# Nanobody mutations against ribonuclease VapC

Target, ribonuclease VapC from Pseudomonadota: MLKYLLDTNIVIYVIKQRPIELLATFNRHHGRMAISAITLAELIHGAEKSQFPARNLATVEDFCSRLQVLPYTDSAAMHYGGIRAALEKIGQPIGVNDLHIAAHARSHGLILVSNNLREFERVPGLLMENWLE

Starting nanobody (numbered sequentially, not by an antibody scheme): EVQLLESGGGEVQPGGSLRLSCAASGFTISNYAMSWYRQAPGKQREWVSTINPNGRPLYAESVKGRFTISRDNAKNTLYLQMSSLRAEDTAVYYCAKSDENDPYLLDDPDSWGQGTLVTVKP

A model of the two together, with the target as the first chain:
Amino acid sequence: MLKYLLDTNIVIYVIKQRPIELLATFNRHHGRMAISAITLAELIHGAEKSQFPARNLATVEDFCSRLQVLPYTDSAAMHYGGIRAALEKIGQPIGVNDLHIAAHARSHGLILVSNNLREFERVPGLLMENWLE
Amino acid sequence: EVQLLESGGGEVQPGGSLRLSCAASGFTISNYAMSWYRQAPGKQREWVSTINPNGRPLYAESVKGRFTISRDNAKNTLYLQMSSLRAEDTAVYYCAKSDENDPYLLDDPDSWGQGTLVTVKP
């Protein structure tokens, strides 16, 4: 049923509808998409610090009504620890929130959707797509 | 140069209706989230409604079911249809264009109109 986990940057592009072609791709995958609770935390942080939090919180709420928000679980945490240790051994760390999101996607066997595949290609066993190509 | 020109304000009785217009120039309104805000005397400016580029509207809770945002892309004009007006709706209403340069903010305005006064008589 679920196939895709969207990273935070992709979500922001979908919400801003730039490019408009991304919205068509998003709508085509209706019912097959999720975001991590980590992405939700980042979106809420951005909205709460903005000049007009009520407007931006309404936007986040509306977006989240159109897909599934996955809780961050112990399974995701186990994937996170393993990936982080492996990347540190080869000197190629990833940003903390991005790594949590990647681990979350891998723990569910979901395809991570991102516009920065170079960062994530170092994560073993992670399925990836870039919807902005 | 970006310009936003509001019109349609005036005096109305409680329960009445008004339609506000915002003529835009210097950009294409369908490419941006376009919003209405309002400011009552002595109060902070507050968000009223937004229409996203795909035409999807959002409303502040205080106006849901009473106000309708829309646009005419051919005329590059934003509208706010207000009905069931109440005394607390008395304010200067502003048209606003989203900030396109903040990759993490969903929509803070970067351009404002001059405003149009709506007065709901007691």
């Amino acid at each position: 049923m679920l196939k895709y986990l969207l990273d935070t940057n992709i979500v922001i592009y979908v919400i801003k509808q730039r490019p408009i072609e991304l919205l068509a791709t998003f709508n085509r995958h209706h019912g097959r998409m999720a975001i991590s609770a980590i992405t939700l935390a980042e979106l809420i942080h951005g909205a709460e610090k903005s000049q007009f939090p009520a407007r931006n919180l309404a936007t986040v709420e509306d977006f989240c009504s159109r897909l599934q928000v996955l809780p961050y679980t112990d399974s995701a945490a186990m994937h996170y620890g393993g990936i982080r240790a492996a990347l540190e051994k080869i000197g190629q760390p990833i940003g903390v929130n991005d790594l949590h999101i990647a681990a979350h996607a891998r723990s569910h066997g979901l395809i991570l959707v991102s516009n920065n595949l170079r960062e994530f290609e170092r994560v073993p066993g992670l399925l990836m797509e870039n919807w902005l190509e | 140069e970006v310009q936003l020109l509001e019109s349609g304000g005036g005096e109305v009785q409680p329960g009445g209706s008004l339609r506000l217009s915002c003529a835009a120039s210097g950009f294409t309104i369908s490419n941006y989230a376009m919003s209405w805000y309002r400011q009552a005397p002595g109060k902070q400016r507050e968000w009223v409604s937004t229409i996203n580029p795909n035409g999807r509207p959002l409303y502040a809770e205080s106006v849901k079911g009473r106000f309708t945002i829309s646009r005419d892309n051919a005329k590059n004009t934003l509208y706010l249809q207000m009905s069931s007006l109440r005394a607390e709706d008395t304010a200067v209403y502003y048209c606003a264009k989203s900030d396109e340069n903040d990759p993490y903010l969903l929509d803070d305005p970067d351009s404002w109109g001059q405003g149009t006064l709506v007065t709901v008589k007691p």

All structures and outcomes here were computed predictions, not experimental measurements.

## Round 1: N52F + Y104L

The bottom line on N52F + Y104L was greatly improved predicted binding. In the binder's CDR2, Asn52 had only grazed target Arg55, whereas Phe52 packed against target Thr59. In CDR3, Tyr104 had made no lasting contact, and Leu104 lightly touched target Asn9 and Ile12. Binder Ser35 also gained a hydrogen bond to target Arg55, and binder Leu106 reached target Ala47. Better nonpolar fit probably helped, though neither mutation was tested alone. The pair became the baseline.

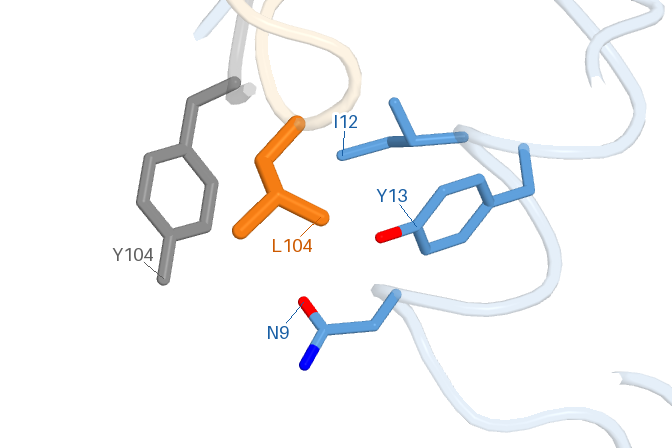
Y104L near target Asn9, Ile12 and Tyr13, with the old side chain gray, the new one orange and target residues blue. Only one of the repeated predictions is pictured each time, with dashes for its possible hydrogen bonds; the discussion ignores those that don't recur across predictions.

## Round 2: T50Q + D108Y

Engineered into the baseline, T50Q + D108Y loosened predicted binding. Binder Gln50 in CDR2 kept threonine's hydrogen bond to target Arg55. In CDR3, Asp108 had hydrogen-bonded to target Asn56 and the backbone of target Gln51, while Tyr108 retained only the packing on Gln51. The bulky ring probably could not replace the carboxylate in those bonds. Both mutations were dropped.

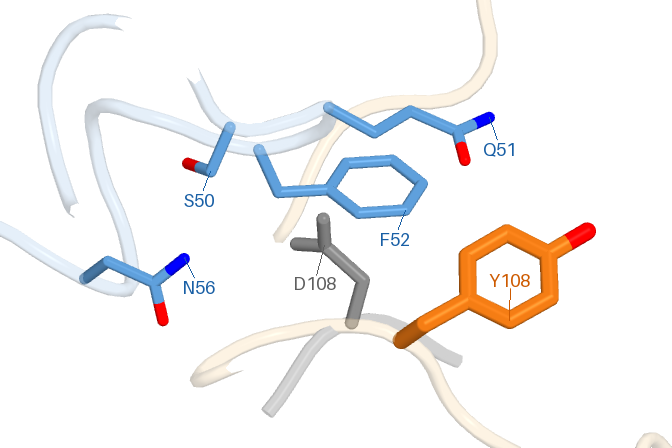
D108Y beside target Ser50, Gln51, Phe52 and Asn56.

## Round 3: F52H + E100Q

The binder bearing F52H + E100Q was predicted to stick far worse than the baseline. Binder Phe52 had rested on target Thr59, but the more polar His52 only skimmed target Ile15, Gln17 and Thr59. Binder Leu58 also lost target Ala58. In CDR3, Glu100 had brushed target Arg18, and Gln100 brushed Lys16 as well. Poorer packing and the removal of a negative charge near these basic residues may both have mattered. The baseline stood.

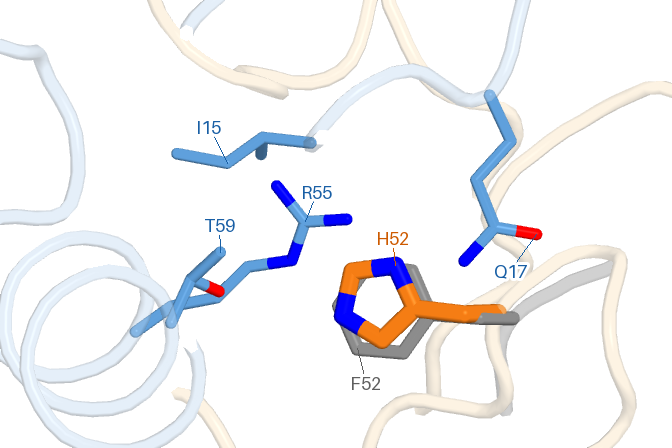
F52H with target Ile15, Gln17, Arg55 and Thr59.

## Round 4: A33D + D108Y

For A33D + D108Y, the bottom line was poorer predicted binding. In the binder's CDR1, Asp33 turned alanine's faint contact with target Arg55 into a salt bridge. However, binder Tyr108 again gave up the hydrogen bonds to target Gln51 and Asn56. Bonds from binder Ser35 and Asp107 to target Arg55 also vanished, as did one from binder Asp102 to target Lys16. The new bridge apparently did not cover these losses, and neither mutation was kept.

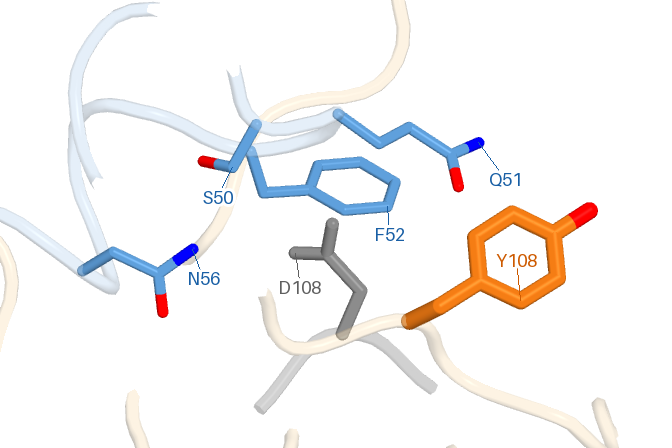
D108Y and the surrounding target residues Ser50, Gln51, Phe52 and Asn56.

## Round 5: S98D + E100D + L106F

Built into the baseline's CDR3, S98D + E100D + L106F tightened predicted binding. Binder Ser98 had lacked a steady partner, while Asp98 formed a salt bridge with target Arg55. Binder Asp100 replaced glutamate's glancing contact with a backbone hydrogen bond to target Arg18. Binder Leu106 had packed on target Ile15, Ala47 and Asn56, whereas Phe106 lay against Leu43, Gly46, Ala47, Asn56 and Val60.

Charge pairing and better filling of this largely nonpolar site plausibly outweighed the hydrogen bonds lost at binder Ser35, Leu105 and Asp108. All three mutations were carried forward.

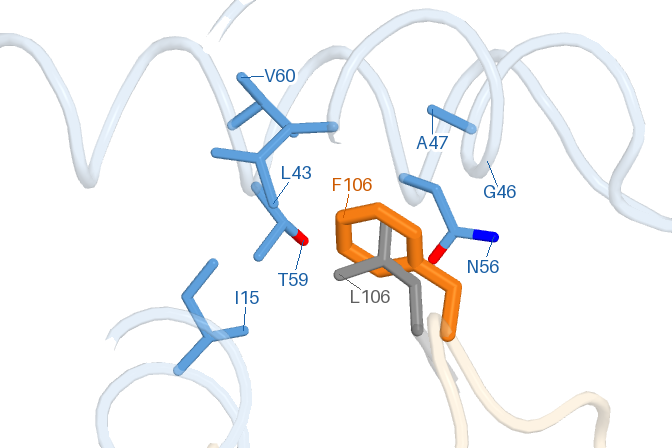
L106F among target Ile15, Leu43, Gly46, Ala47, Asn56, Thr59 and Val60.

## Round 6: L58H + D107E + P109T

The binder carrying L58H + D107E + P109T was expected to hold the target far worse than the baseline. Previously, CDR2 Leu58 had packed on target Ala58, Thr59 and Asp62. In CDR3, Asp107 had formed a salt bridge with target Lys16, and Pro109 had leaned on target Phe52. The variant could not be placed reliably on the target, so no new contacts could explain the loss. It was discarded.

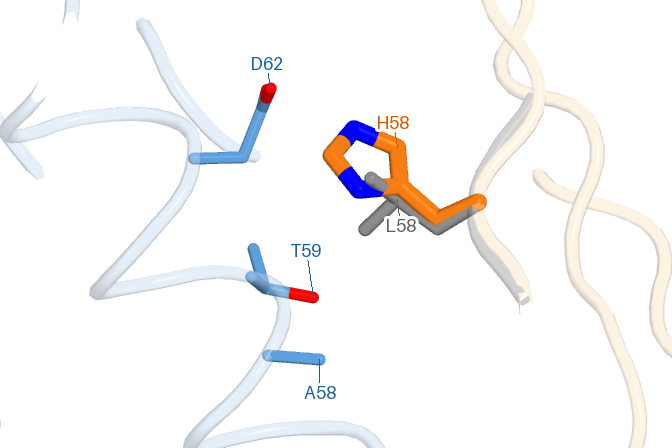
L58H laid onto the earlier design's pose, near target Ala58, Thr59 and Asp62.

## Round 7: N54K + D102Y

The net result of N54K + D102Y was poorer modelled binding. In the binder's CDR2, Lys54 kept a backbone hydrogen bond to target Gln17 and reached target Leu23, but lost asparagine's side-chain bond and packing with Gln17. In CDR3, Tyr102 exchanged aspartate's backbone bond to target Lys16 for packing on target Tyr13 and Lys16. Both mutations also made the binder more positive near a basic stretch of the target, a likely penalty. Neither was retained.

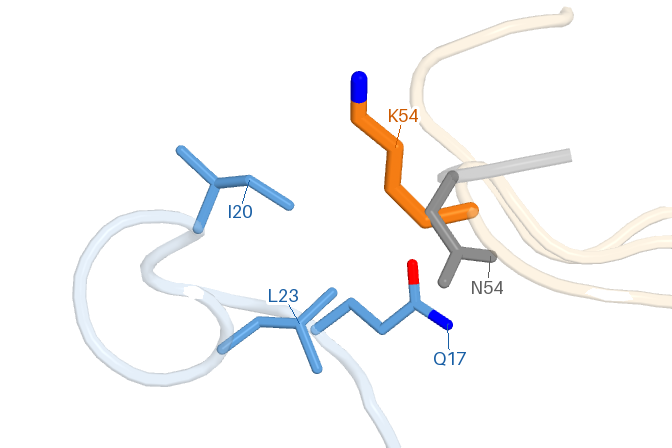
N54K beside target Gln17, Ile20 and Leu23.

## Round 8: F52L + L58I

Introduced into the baseline, F52L + L58I weakened predicted binding. Binder Phe52 had by now been in light contact with target Ile15, Gln17 and Thr59, and Leu52 grazed only Gln17. Binder Ile58 kept target Ala58 and Asp62 but lost leucine's packing on Thr59. Since both replacements were hydrophobic, shape and reach seemed to matter here. The baseline was unchanged.

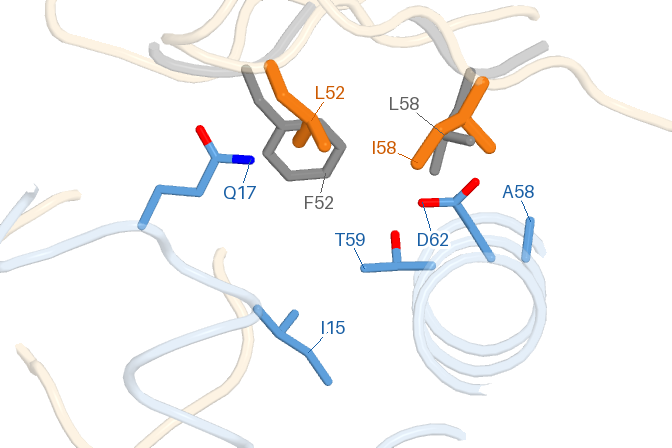
L58I and F52L with target Ile15, Gln17, Ala58, Thr59 and Asp62.

## Round 9: D100I + F106M

The binder bearing D100I + F106M was computed to stick worse than the baseline. Binder Ile100 packed on target Arg18 but lacked aspartate's charge and its backbone hydrogen bond. Binder Met106 merely brushed target Asn56, abandoning phenylalanine's packing there and on target Leu43, Gly46, Ala47 and Val60. A flexible chain probably filled that site less well than a broad ring. The pair was set aside.

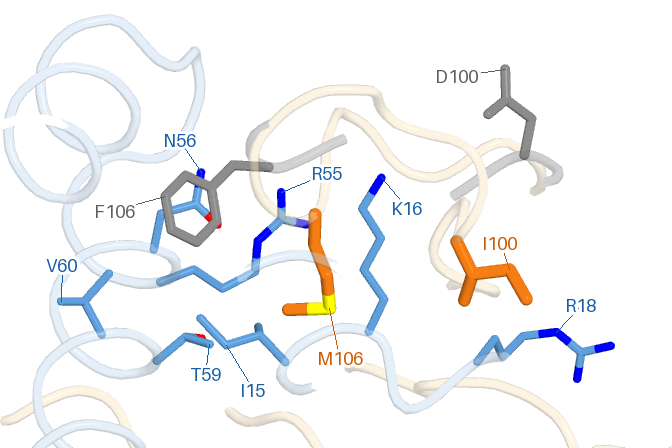
F106M and D100I with target residues including Ile15, Arg18, Asn56 and Val60.

## Round 10: P53I + N54D

The bottom line on P53I + N54D was improved predicted binding. In the binder's CDR2, Pro53 had simply packed on target Gln17. Ile53 added a backbone hydrogen bond to it and packing on target Arg18, perhaps because removing proline freed the backbone. Binder Asp54 preserved asparagine's Gln17 contacts and also reached target Leu23.

Farther away, binder Tyr37 and the Leu105 backbone gained hydrogen bonds to target Arg55 and Lys16, respectively, and binder Leu104 settled on target Tyr13. This design became the baseline.

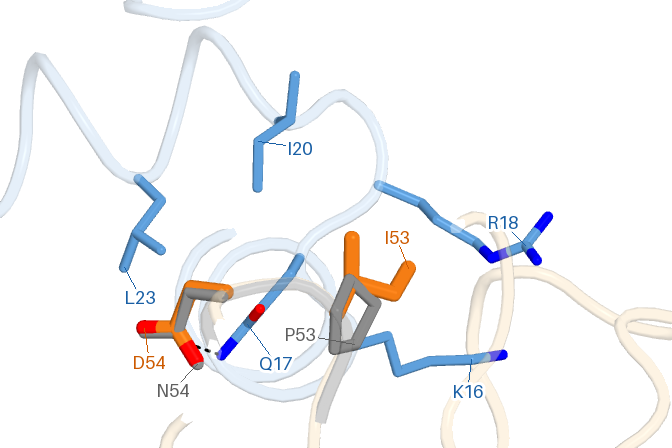
N54D and P53I along target Lys16, Gln17, Arg18, Ile20 and Leu23.

## Round 11: F52M + I53T

Engineered into the baseline, F52M + I53T sharply loosened predicted binding. Binder Met52 packed on target Gln17 but lost phenylalanine's light contacts with Ile15 and Thr59. Binder Thr53 added a hydrogen bond to target Gln17 while giving up isoleucine's packing on Arg18. Binder Leu104 also came away from target Asn9 and Tyr13, and binder Asp108 lost its bond to target Gln51. These distant losses suggested a shift across the interface. Neither mutation was kept.

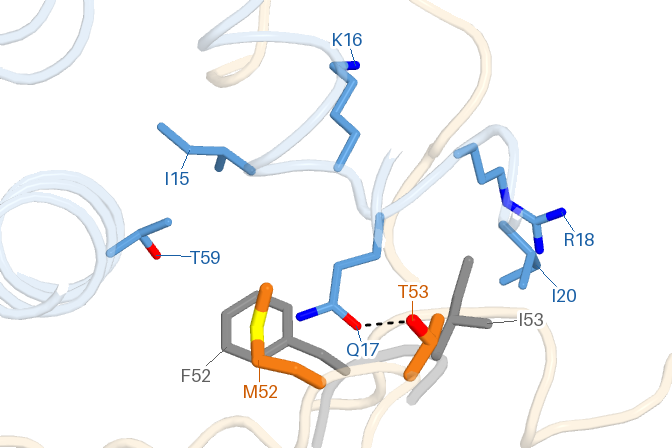
I53T and F52M with target residues including Ile15, Gln17, Arg18 and Thr59.

## Round 12: F52Y + P109V

With F52Y + P109V, the binder was predicted to grip less well than the baseline. Binder Tyr52 hydrogen-bonded to target Thr59, which phenylalanine had only grazed, but neighbouring Ile53 lost target Arg18. Binder Val109 made no stable contact where proline had rested on target Phe52. The lost packing may have outweighed the new bond, and the baseline stayed.

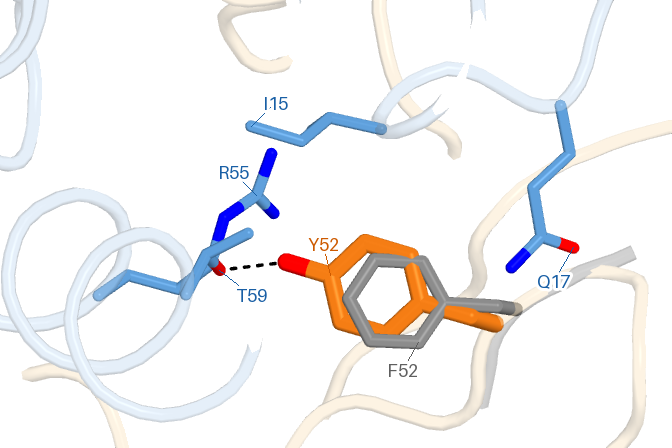
F52Y near target Ile15, Gln17, Arg55 and Thr59.

## Round 13: S35Q + F52S + I53Q

Overall, S35Q + F52S + I53Q gave poorer computed binding. In the binder's CDR1, Gln35 hydrogen-bonded to target Arg55, which serine had hardly reached. Binder Ser52 kept only a faint touch on target Gln17. Binder Gln53 still packed on Gln17, but traded isoleucine's backbone bond there and its Arg18 packing for a bond to the target's Lys16 backbone.

Binder Asp100, Leu105 and Asp107 gained contacts, but Asp98 lost its salt bridge to target Arg55, and binder Leu58 and Leu104 lost packing. The gains apparently fell short, and the set was dropped.

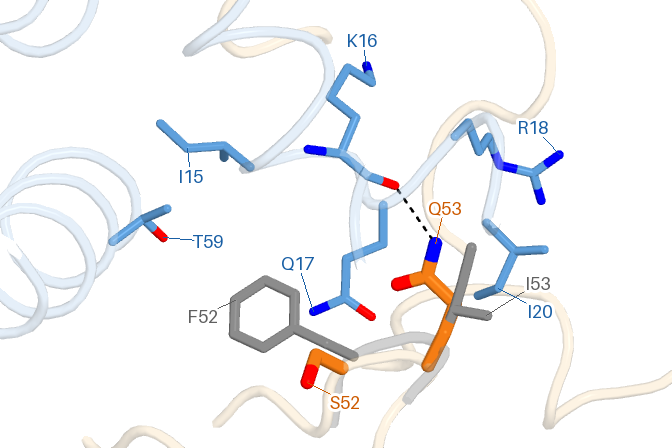
I53Q and F52S with target residues including Lys16, Gln17, Arg18 and Thr59.

## Round 14: A33I + L105D

Added to the baseline, A33I + L105D tightened modelled binding. Binder Ala33 had scarcely met target Arg55, whereas the larger Ile33 packed on target Lys16. Binder Asp105 kept leucine's backbone hydrogen bond to Lys16, and binder Phe52 regained its packing on target Thr59. Extra negative charge may have suited this basic surface, although Asp105 showed no new contact to support that. Both mutations joined the baseline.

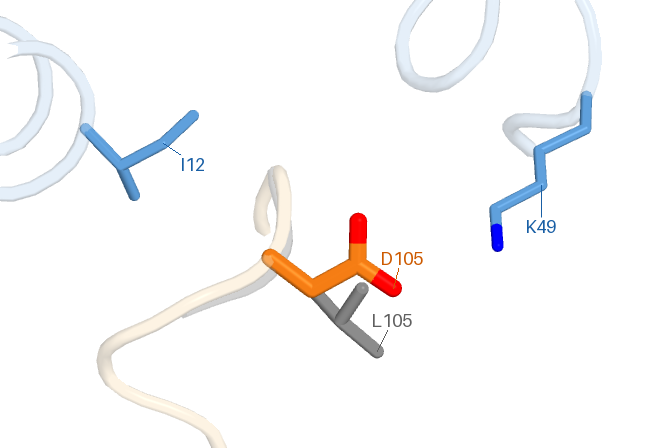
L105D near target Ile12 and Lys49.

## Round 15: I53Q + F106H

The binder bearing I53Q + F106H was expected to stick worse than the baseline. Binder Gln53 bonded to the backbone of target Lys16 and Gln17 but lost the packing that isoleucine had by then made on Ile20. Binder His106 kept phenylalanine's contacts with target Gly46, Ala47 and Asn56 but not Ile12, Ile15 or Val60. Binder Leu104 also left target Tyr13. Polar side chains seemed a poor match for these hydrophobic partners, and neither was adopted.

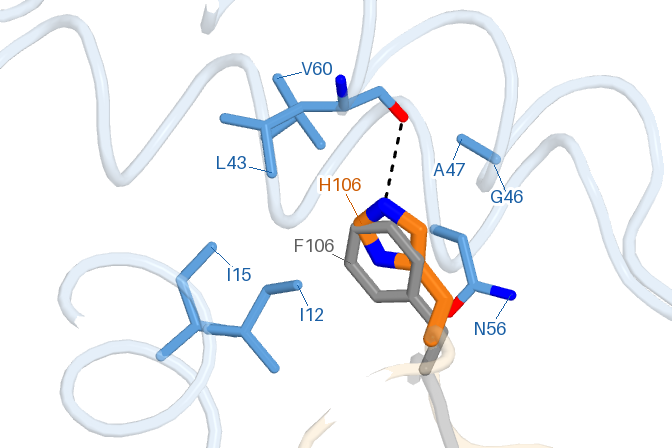
F106H among target Ile12, Ile15, Leu43, Gly46, Ala47, Asn56 and Val60.

## Round 16: N31F + Y32N

The bottom line on N31F + Y32N was essentially unaffected predicted binding. In the binder's CDR1, Asn31 had made a backbone hydrogen bond to target Arg18, and Tyr32 had brushed the same residue. Neither replacement held a contact, and binder Pro103 lost target Tyr13. The contacts did not explain why these losses cost so little. The baseline was retained.

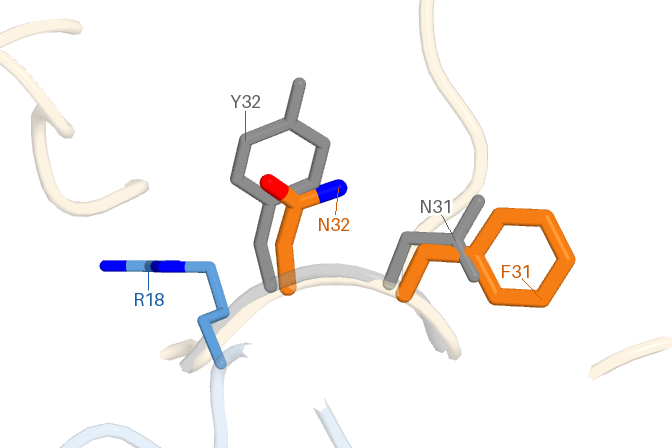
N31F and Y32N beside target Arg18.

## The final design

The best design came from round 14 and was predicted to bind far better than the start, with a confidently modelled interface. It carried A33I + N52F + P53I + N54D + S98D + E100D + Y104L + L105D + L106F.

Final sequence: EVQLLESGGGEVQPGGSLRLSCAASGFTISNYIMSWYRQAPGKQREWVSTIFIDGRPLYAESVKGRFTISRDNAKNTLYLQMSSLRAEDTAVYYCAKDDDNDPLDFDDPDSWGQGTLVTVKP

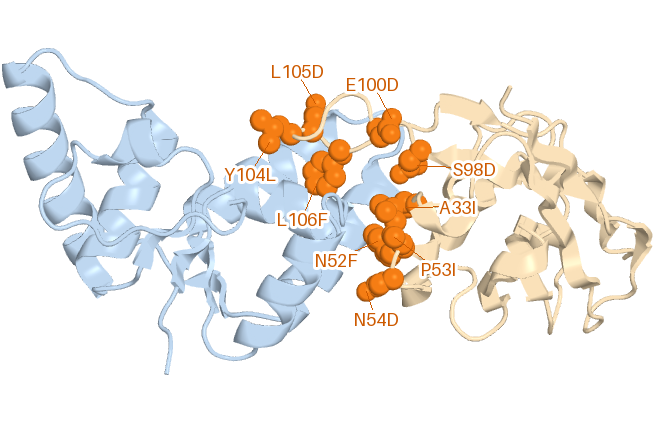
The whole final complex, with the target pale blue, the binder pale orange and side chains that differ from the start as orange spheres.

## What the predictions favored

Because mutations always came in groups, preferences at single positions remained inferences. In the binder's CDR3, the predictions favored a large nonpolar ring, Phe106, against target Ile12, Ile15, Ala47 and Val60, with binder Leu104 on target Asn9 and Tyr13. They also favored short acidic side chains. Binder Asp98, Asp100 and Asp107 paired with target Arg55, Arg18 and Lys16, respectively, and binder Asp108 bonded to the target's Gln51 backbone.

In CDR2, they favored hydrophobic Phe52 and Leu58 around target Thr59, and nonpolar Ile53 beside hydrogen-bonding Asp54 at target Gln17. CDR1 Ile33 added packing on target Lys16. Binder Pro109 and framework Tyr37 and Trp112 surrounded the target's own Phe52, while framework Trp47 covered target Ala54, Arg55 and Ala58. The framework was never varied.

Designs fared worse in the predictions when they replaced binder Phe52, Leu58, Phe106, Asp108 or Pro109, made position 53 polar, or removed the acid at 100 or 102. An added hydrogen bond or salt bridge was often not enough when established contacts were lost, so the pattern to avoid was trading broad packing for an isolated polar contact.